The target was a PRC-barrel domain-containing protein from Methanobacterium: MKVSDFIGMKVIDSEAREVGKVEDLAVTIKECLVEQIFIATGSTLSKKYFAVKEEDIAAIGDYVQLKFNGEALENKIKVDKLDDLAPKESRFKNLEGKVVLAKEGVEIGKIQDMAIDPEGCLIHNVIISMGGTFNRKQFLISSDDIAEIGDYMILKLSKEQIEQMAVD

The starting binder was a nanobody: QLQLQESGPGLVKPSETLSLTCTVSGGSISGSTLTWSWIRQPPGKGLEWIGHIYSLGRTNYNPSLKNRVTISVDTSKNQFSLKLSSVTAADTAVYYCAREDVLRSGSRSRGQGTLVTVSS

Backbone model:
């Protein structure tokens, strides 16, 4: 499942009552982990956020179903800002658009999306976009392809290897 | 129509290597964004992703299994395979092969699954 398809999914409790929507994820790309899933609840004018982990999820289909009910949800810590739950650098919405370099230090693209197993809390691939608006290509990497992640993502792959892997 | 079919021994002894083959029909093992995956479901548990391979041979494995897993592809036979070494009773599961387009939601095609039991 792509993260872009997972964000915005409706969330229900164990009694099939609507709780909110998937807002964002905290990830550790080099460890292939989805660390937490952030749920937005409440109204557009009074949004609050809480975090769930793998152990809190009963099933994922058309909805994300949690294992707990509304009484348990009332006891969960809710915050007004995601910054109180996780650092910005760990959150998918702040990783999207991060510049990606080949091993030669050459810019080749940006993080576009991730393919995940949200029930298993795993990252399968990082999806990289390259090229311009009218000539965009994509390629897929795993954690083994990553040399370092900081202000940039540096790959172990050469520009030539990446160009051979890219799809129109 | 695309079909995936798992084949291999249903019984494997502890410490041996579990070996399965997925035969693909109604389509070819090709495409740079298609993943050819192995997934398992232990009794009474959820699905666990084992790993996947691209048609050109690049692999990605579940970190918890990585040291014991090999996935390979034979495009001439339109097959891909799983080897899981040093098995224990914890590796008893229904094993599925699957295809998914990473760039297209809802593209997963999955086989019927095959039970593999690890027992003396």
């Amino acid at each position: 499942m792509k993260v872009s398809d997972f964000i915005g999914m409706k969330v229900i409790d164990s009694e099939a009552r609507e709780v909110g929507k998937v807002e964002d994820l905290a990830v550790t790309i080099k460890e292939c982990l989805v660390e937490q899933i952030f749920i937005a609840t409440g109204s557009t004018l009074s949004k609050k956020y809480f975090a769930v982990k793998e152990e809190d999820i009963a099933a994922i289909g058309d909805y994300v179903q949690l294992k707990f009910n509304g009484e348990a949800l009332e006891n969960k810590i809710k915050v007004d800002k995601l910054d109180d739950l996780a650092p910005k650098e760990s959150r998918f919405k702040n990783l999207e658009g991060k510049v990606v370099l080949a091993k030669e230090g050459v810019e080749i693209g940006k993080i576009q999306d991730m393919a995940i197993d949200p029930e298993g809390c795993l990252i399968h691939n990082v999806i990289i976009s390259m090229g311009g608006t009218f000539n965009r290509k994509q390629f897929l990497i795993s954690s083994d392809d990553i040399a370092e992640i900081g202000d940039y993502m540096i790959l172990k792959l050469s520009k030539e290897q990446i160009e051979q892997m890219a799809v129109d | 129509q695309l079909q995936l079919q798992e084949s291999g021994p249903g019984l494997v002894k502890p410490s041996e290597t579990l070996s399965l083959t997925c035969t693909v029909s109604g389509g070819s093992i090709s495409g740079s964004t298609l993943t050819w995956s192995w997934i398992r479901q232990p009794p009474g548990k959820g699905l666990e992703w084992i790993g996947h391979i691209y048609s050109l041979g690049r692999t990605n494995y579940n970190p918890s299994l990585k040291n014991r897993v090999t996935i390979s592809v034979d495009t001439s036979k339109n097959q891909f395979s799983l080897k899981l070494s040093s098995v224990t009773a914890a590796d008893t599961a229904v094993y599925y092969c699957a295809r998914e387009d990473v760039l297209r939601s809802g593209s997963r095609s999955r086989g019927q699954g095959t039970l593999v039991t690890v027992s003396s």

Residues are numbered sequentially along each chain, without an antibody scheme. All structures and binding effects here came from computation, and none was measured.

Let's begin with the site. The target offered a hydrophobic patch at Ile127 and Leu140, with polar His124 and Asn125 beside it, an acidic pair at Asp144 and Asp145, and a tail carrying Met165 and Val167. The binder's CDR3 covered the patch, while CDR2 met the polar residues and Asp145. Each variant was made from the best binder so far, which we'll call the reference.

With Thr35Val + Arg58Gln + Thr59Val + Val102Asp engineered in, the binder was predicted to be a looser partner. No reliable complex emerged. Losing Arg58's salt bridge to target Asp145 could have hurt, as could putting a charge against target Ile127 and Leu140, but the four changes were assessed together.

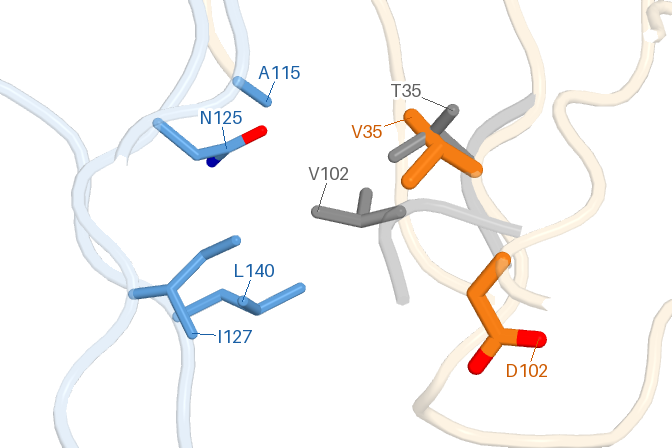
Val102Asp and Thr35Val, overlaid on the reference pose near target Asn125, Ile127 and Leu140, with old side chains gray, new ones orange and target residues blue. Each close-up shows one of several predicted models, with close polar atoms joined by dashes; the discussion ignores those that don't recur across predictions.

Relative to the reference, Asn60Asp was expected to bind worse. In CDR2, Asn60 had hydrogen-bonded to the backbone of target His124 and rested against Ser142. The variant could not be placed confidently; perhaps a negative charge was unwelcome near the target's acidic pair.

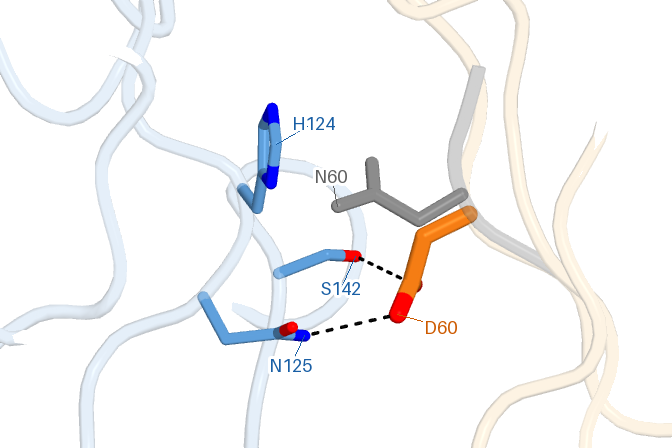
Asn60Asp beside target His124, Asn125 and Ser142.

When Thr35Trp + Arg58Ile + Val102Arg + Ser105Asn was assessed, its computed binding was weaker. Its pose was uncertain, but it again removed the salt-bridging arginine and replaced hydrophobic Val102 with a charged residue, either of which might have contributed.

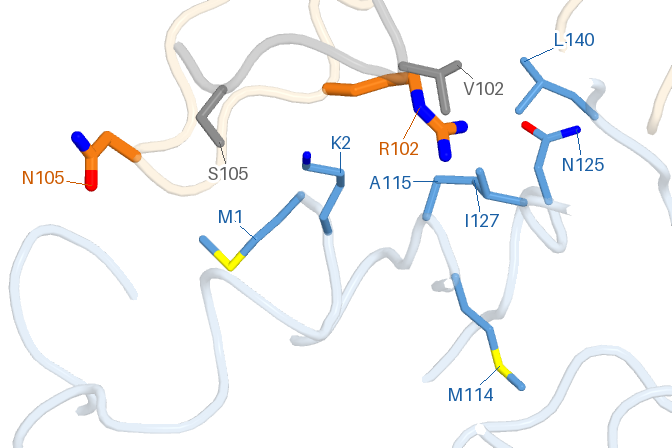
Val102Arg and Ser105Asn, overlaid on the reference pose near target Met1, Lys2, Ile127 and Leu140.

Once Arg58Leu was made alone, the modelled grip loosened. This CDR2 arginine had paired with target Asp145 while lying against Met165. Leucine gave no dependable pose, suggesting that hydrophobic bulk could not stand in for the charge pair.

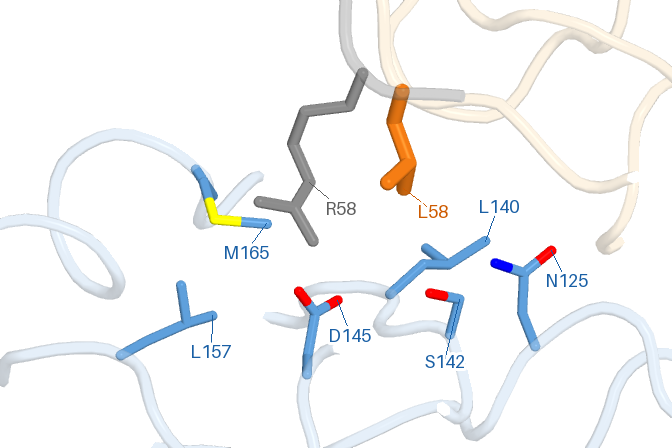
Arg58Leu near target Asp145, Leu157 and Met165.

Introducing Thr35Leu made the binder a far tighter predicted partner, and it became the reference. In CDR1, threonine had made no lasting contact, whereas leucine reached target Leu140, plausibly filling a hydrophobic gap. Binder His52 also engaged target His124 and Asn125, and binder Trp49 met target Leu122, although contacts with target Val167 and Cys32 were lost.

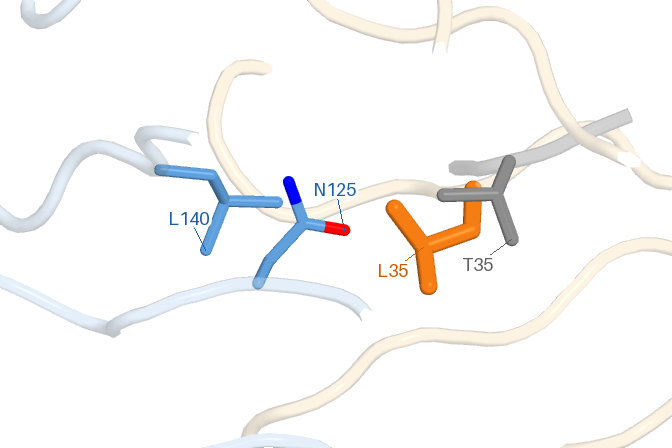
Thr35Leu beside target Asn125 and Leu140.

Against this new reference, Glu100Met was predicted to bind far worse. Glu100, in CDR3, had only grazed target Met1, and the variant had no trustworthy pose, so the contacts did not explain the drop.

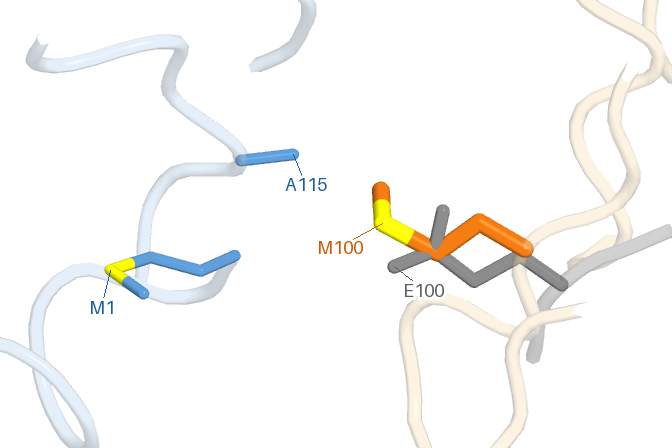
Glu100Met near target Met1 and Ala115.

For Leu35Ser, computed binding was far weaker. The complex was uncertain, but small, polar serine presumably could not replace leucine against target Leu140, much as threonine had not reached it.

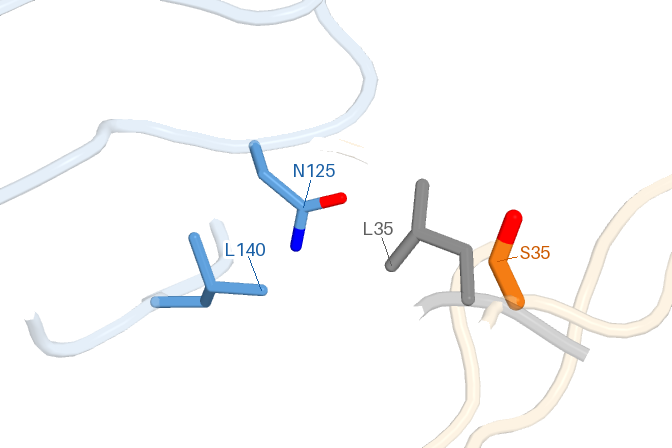
Leu35Ser beside target Asn125 and Leu140.

Once Asn60Ser was made, the binder was expected to grip far more tightly, and the change joined Leu35 in the reference. Serine kept the hydrogen bond to the backbone of target His124 and gave up packing against Ser142. Binder Leu103 gained target Leu140, and the contacts with target Val167 and Cys32 returned, while others, to Leu122 and Ile127, dropped away. A smaller neutral side chain may have let the surfaces settle together better.

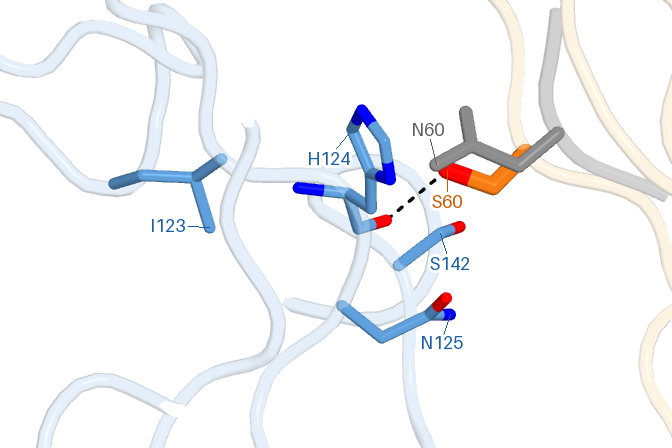
Asn60Ser among target Ile123, His124, Asn125 and Ser142.

With Ser105Lys built in, the binder was a looser partner in the prediction. By now Ser105, in CDR3, had no persistent contact. Lysine merely brushed target Asp5, forming no salt bridge, and binder Leu103 lost target Leu140, which may account for the cost.

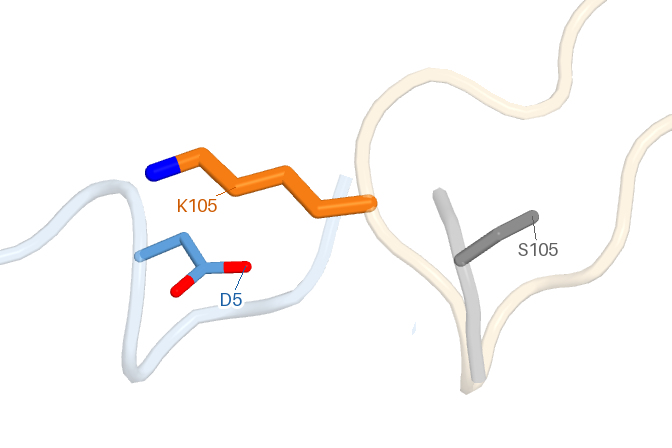
Ser105Lys near target Asp5, with the earlier binder overlaid on the new pose.

Compared with the reference, Ser32Lys was expected to bind worse. The CDR1 serine had only skimmed target Val167; lysine hydrogen-bonded to the target backbone at Gln164 and Ala166 and lay against Met165 and Val167. But binder Leu103 again lost target Leu140, so gains along the tail may not have repaid a loss at the patch.

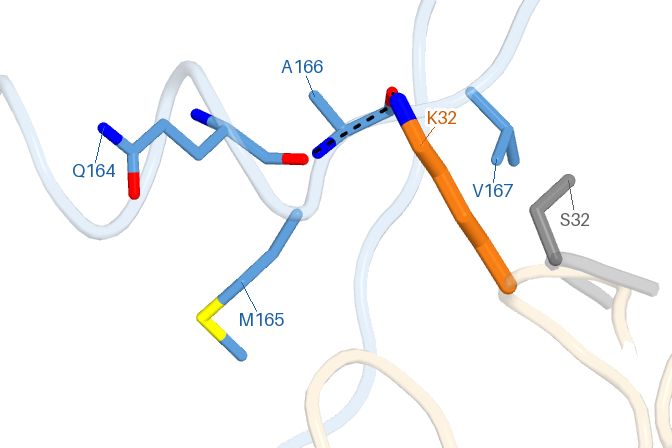
Ser32Lys beside target Gln164, Met165, Ala166 and Val167.

When His52Asn was assessed, computed binding was about the same, and the reference stood. This CDR2 position kept its hydrogen bond to target Asn125 but stopped packing against His124. Binder Tyr54 traded its own bond to target Asn125 for contact with Ile141, among other shifts that apparently balanced out.

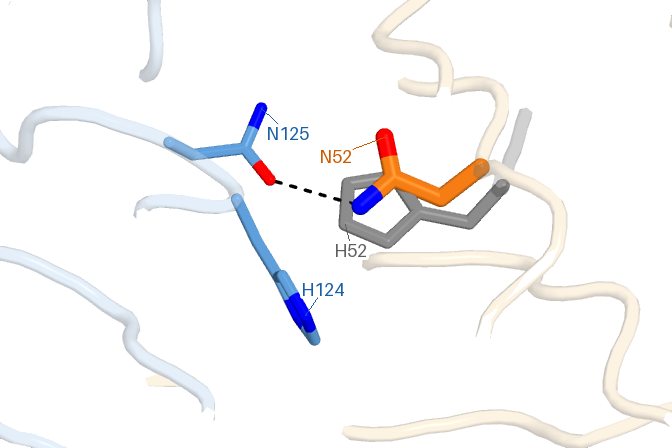
His52Asn beside target His124 and Asn125.

After Tyr54Lys, the modelled grip was far looser. The CDR2 tyrosine had both covered target Leu140 and hydrogen-bonded to Asn125. No convincing pose was found with lysine, whose flexible, charged chain was probably a poor substitute for the ring.

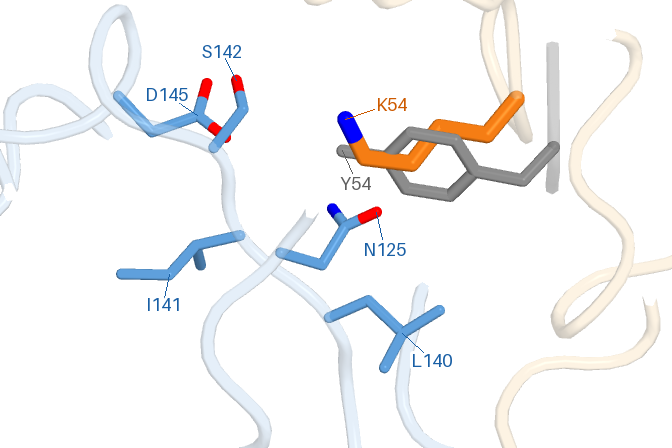
Tyr54Lys near target Asn125, Leu140 and Asp145.

Engineering in Ser32Lys + Thr33Ser + His52Asn + Leu103Ile gave a tighter predicted partner, and all four changes entered the reference. Lys32 bonded to the backbone of target Gln164 and met Val167, from which binder Ser33 eased away. Asn52 held target Asn125, while Ile103 kept target Gln138 and Leu140 and exchanged Ile127 for Val167. Binder Glu100 also gained a bond to the backbone of target Met1.

Notice that Ser32Lys alone had been unfavorable and His52Asn neutral. Perhaps the combination engaged the target's tail without surrendering Leu140, but we cannot credit any single change.

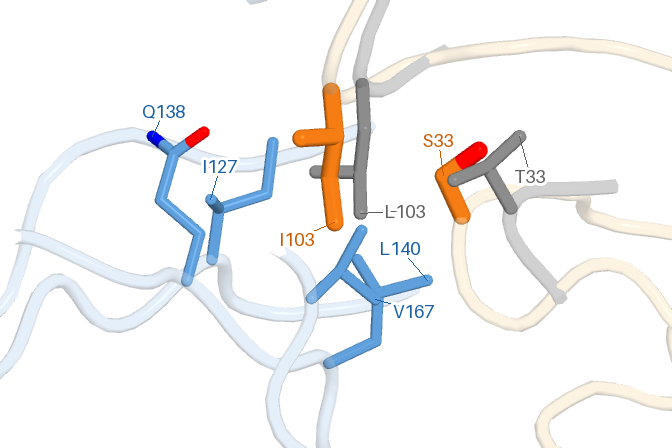
Leu103Ile and Thr33Ser near target Ile127, Gln138, Leu140 and Val167.

Relative to that reference, Lys32His + Asn52Thr + Glu100Leu + Val102Ile was predicted to bind far worse. The first three changes removed hydrogen bonds to target Gln164, Asn125 and Met1, respectively, and binder Ile103 left target Gln138 and Leu140. Ile102 stayed on the patch and added a backbone bond to target Lys2, apparently too little to compensate.

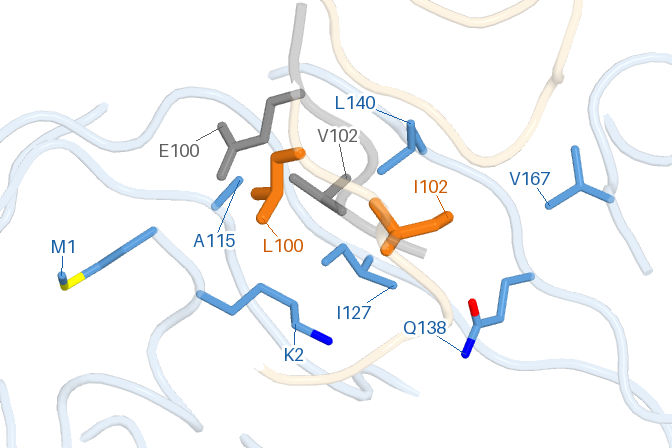
Val102Ile and Glu100Leu near target Met1, Lys2, Ile127 and Leu140.

For Lys32His + Asn52Tyr + Tyr54Leu + Arg58Tyr, computed binding was far weaker. Without a credible pose, we can only note what was replaced: side chains that had bonded to target Gln164, Asn125, Ser142 and Asp145. Binder Tyr54 and Arg58 had both been holding that aspartate.

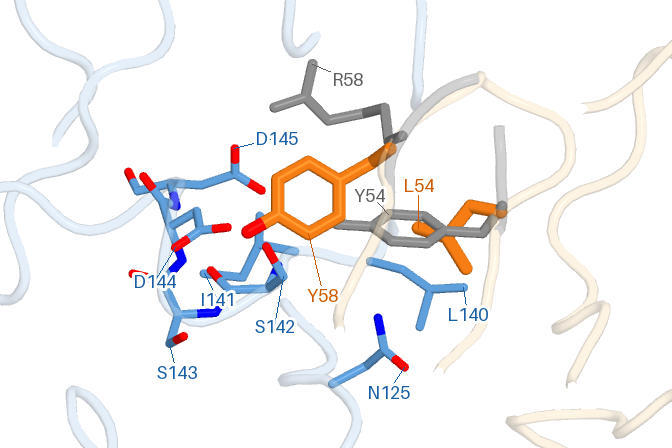
Arg58Tyr and Tyr54Leu, overlaid on the reference pose near target Leu140, Ile141, Ser142 and Asp145.

Once Ile103Lys was made, the expected grip was far looser. Isoleucine had nestled against target Gln138, Leu140 and Val167; lysine instead reached target Asp168 and bonded to its backbone. Binder Leu35 also lost target Asn125. New hydrogen bonds, here and elsewhere in CDR3, seemingly could not replace the lost packing.

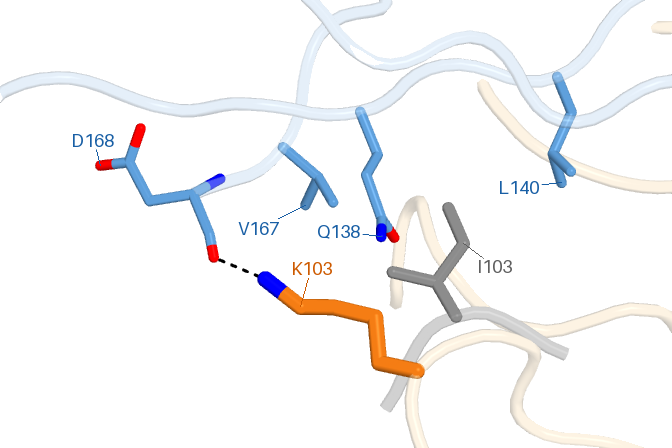
Ile103Lys among target Gln138, Leu140, Val167 and Asp168.

With Asn52Tyr + Arg58Gln + Ser60Leu + Val102Thr introduced, the binder was predicted to be a far looser partner. Tyr52 bonded to the backbone of target His124 instead of to Asn125, while Leu60 traded its own bond to that backbone for packing against target Cys32 and Ser142. Gln58 kept target Met165 but lost the salt bridge, and Thr102 brought a hydroxyl to the hydrophobic patch. Any of these could have contributed.

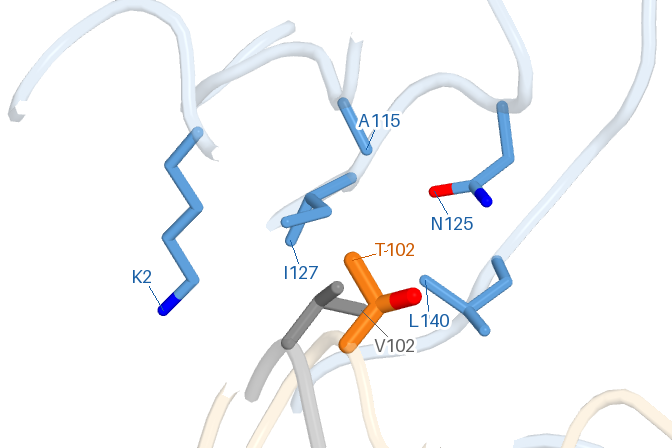
Val102Thr near target Asn125, Ile127 and Leu140.

The best design therefore carried Ser32Lys + Thr33Ser + Thr35Leu + His52Asn + Asn60Ser + Leu103Ile. Its interface was modelled with confidence, and it was predicted to bind far better than the starting nanobody.

Its sequence was: QLQLQESGPGLVKPSETLSLTCTVSGGSISGKSLLWSWIRQPPGKGLEWIGNIYSLGRTSYNPSLKNRVTISVDTSKNQFSLKLSSVTAADTAVYYCAREDVIRSGSRSRGQGTLVTVSS

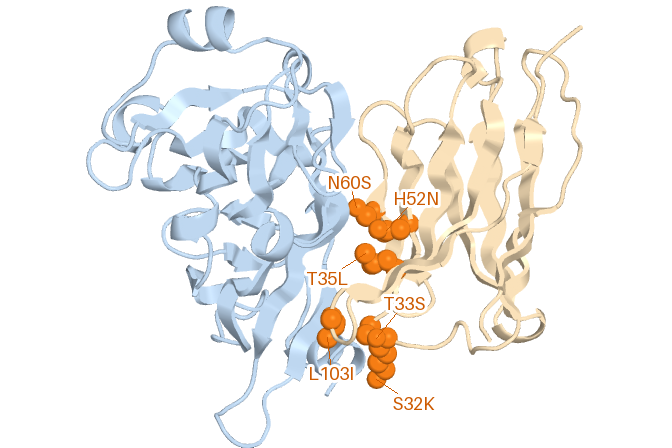
The whole final complex, with the target pale blue, the binder pale orange and side chains that differ from the start as orange spheres.

So what did this target want? The predictions favored hydrophobic cover for target Leu140 and its neighbors, supplied by binder Leu35, the ring of Tyr54, and aliphatic side chains at 102 and 103. Around that core, they favored binder Arg58 opposite target Asp145, a small neutral serine at 60 for the backbone of target His124, and histidine or asparagine at 52 for target Asn125. They also favored keeping binder Glu100, for less obvious reasons, whereas Lys32 earned its place only in combination. Framework Trp49 and Lys66 met target His124 and Asp144 but were never varied.

On the binder, the predictions argued against a small polar residue at 35, lysine at 54, 103 or 105, aspartate at 60, and losing the charge at 58. Charged or polar residues at 102 were suspect too, though tried only alongside other changes. Above all, they favored keeping the hydrophobic patch covered over adding hydrogen bonds at its rim.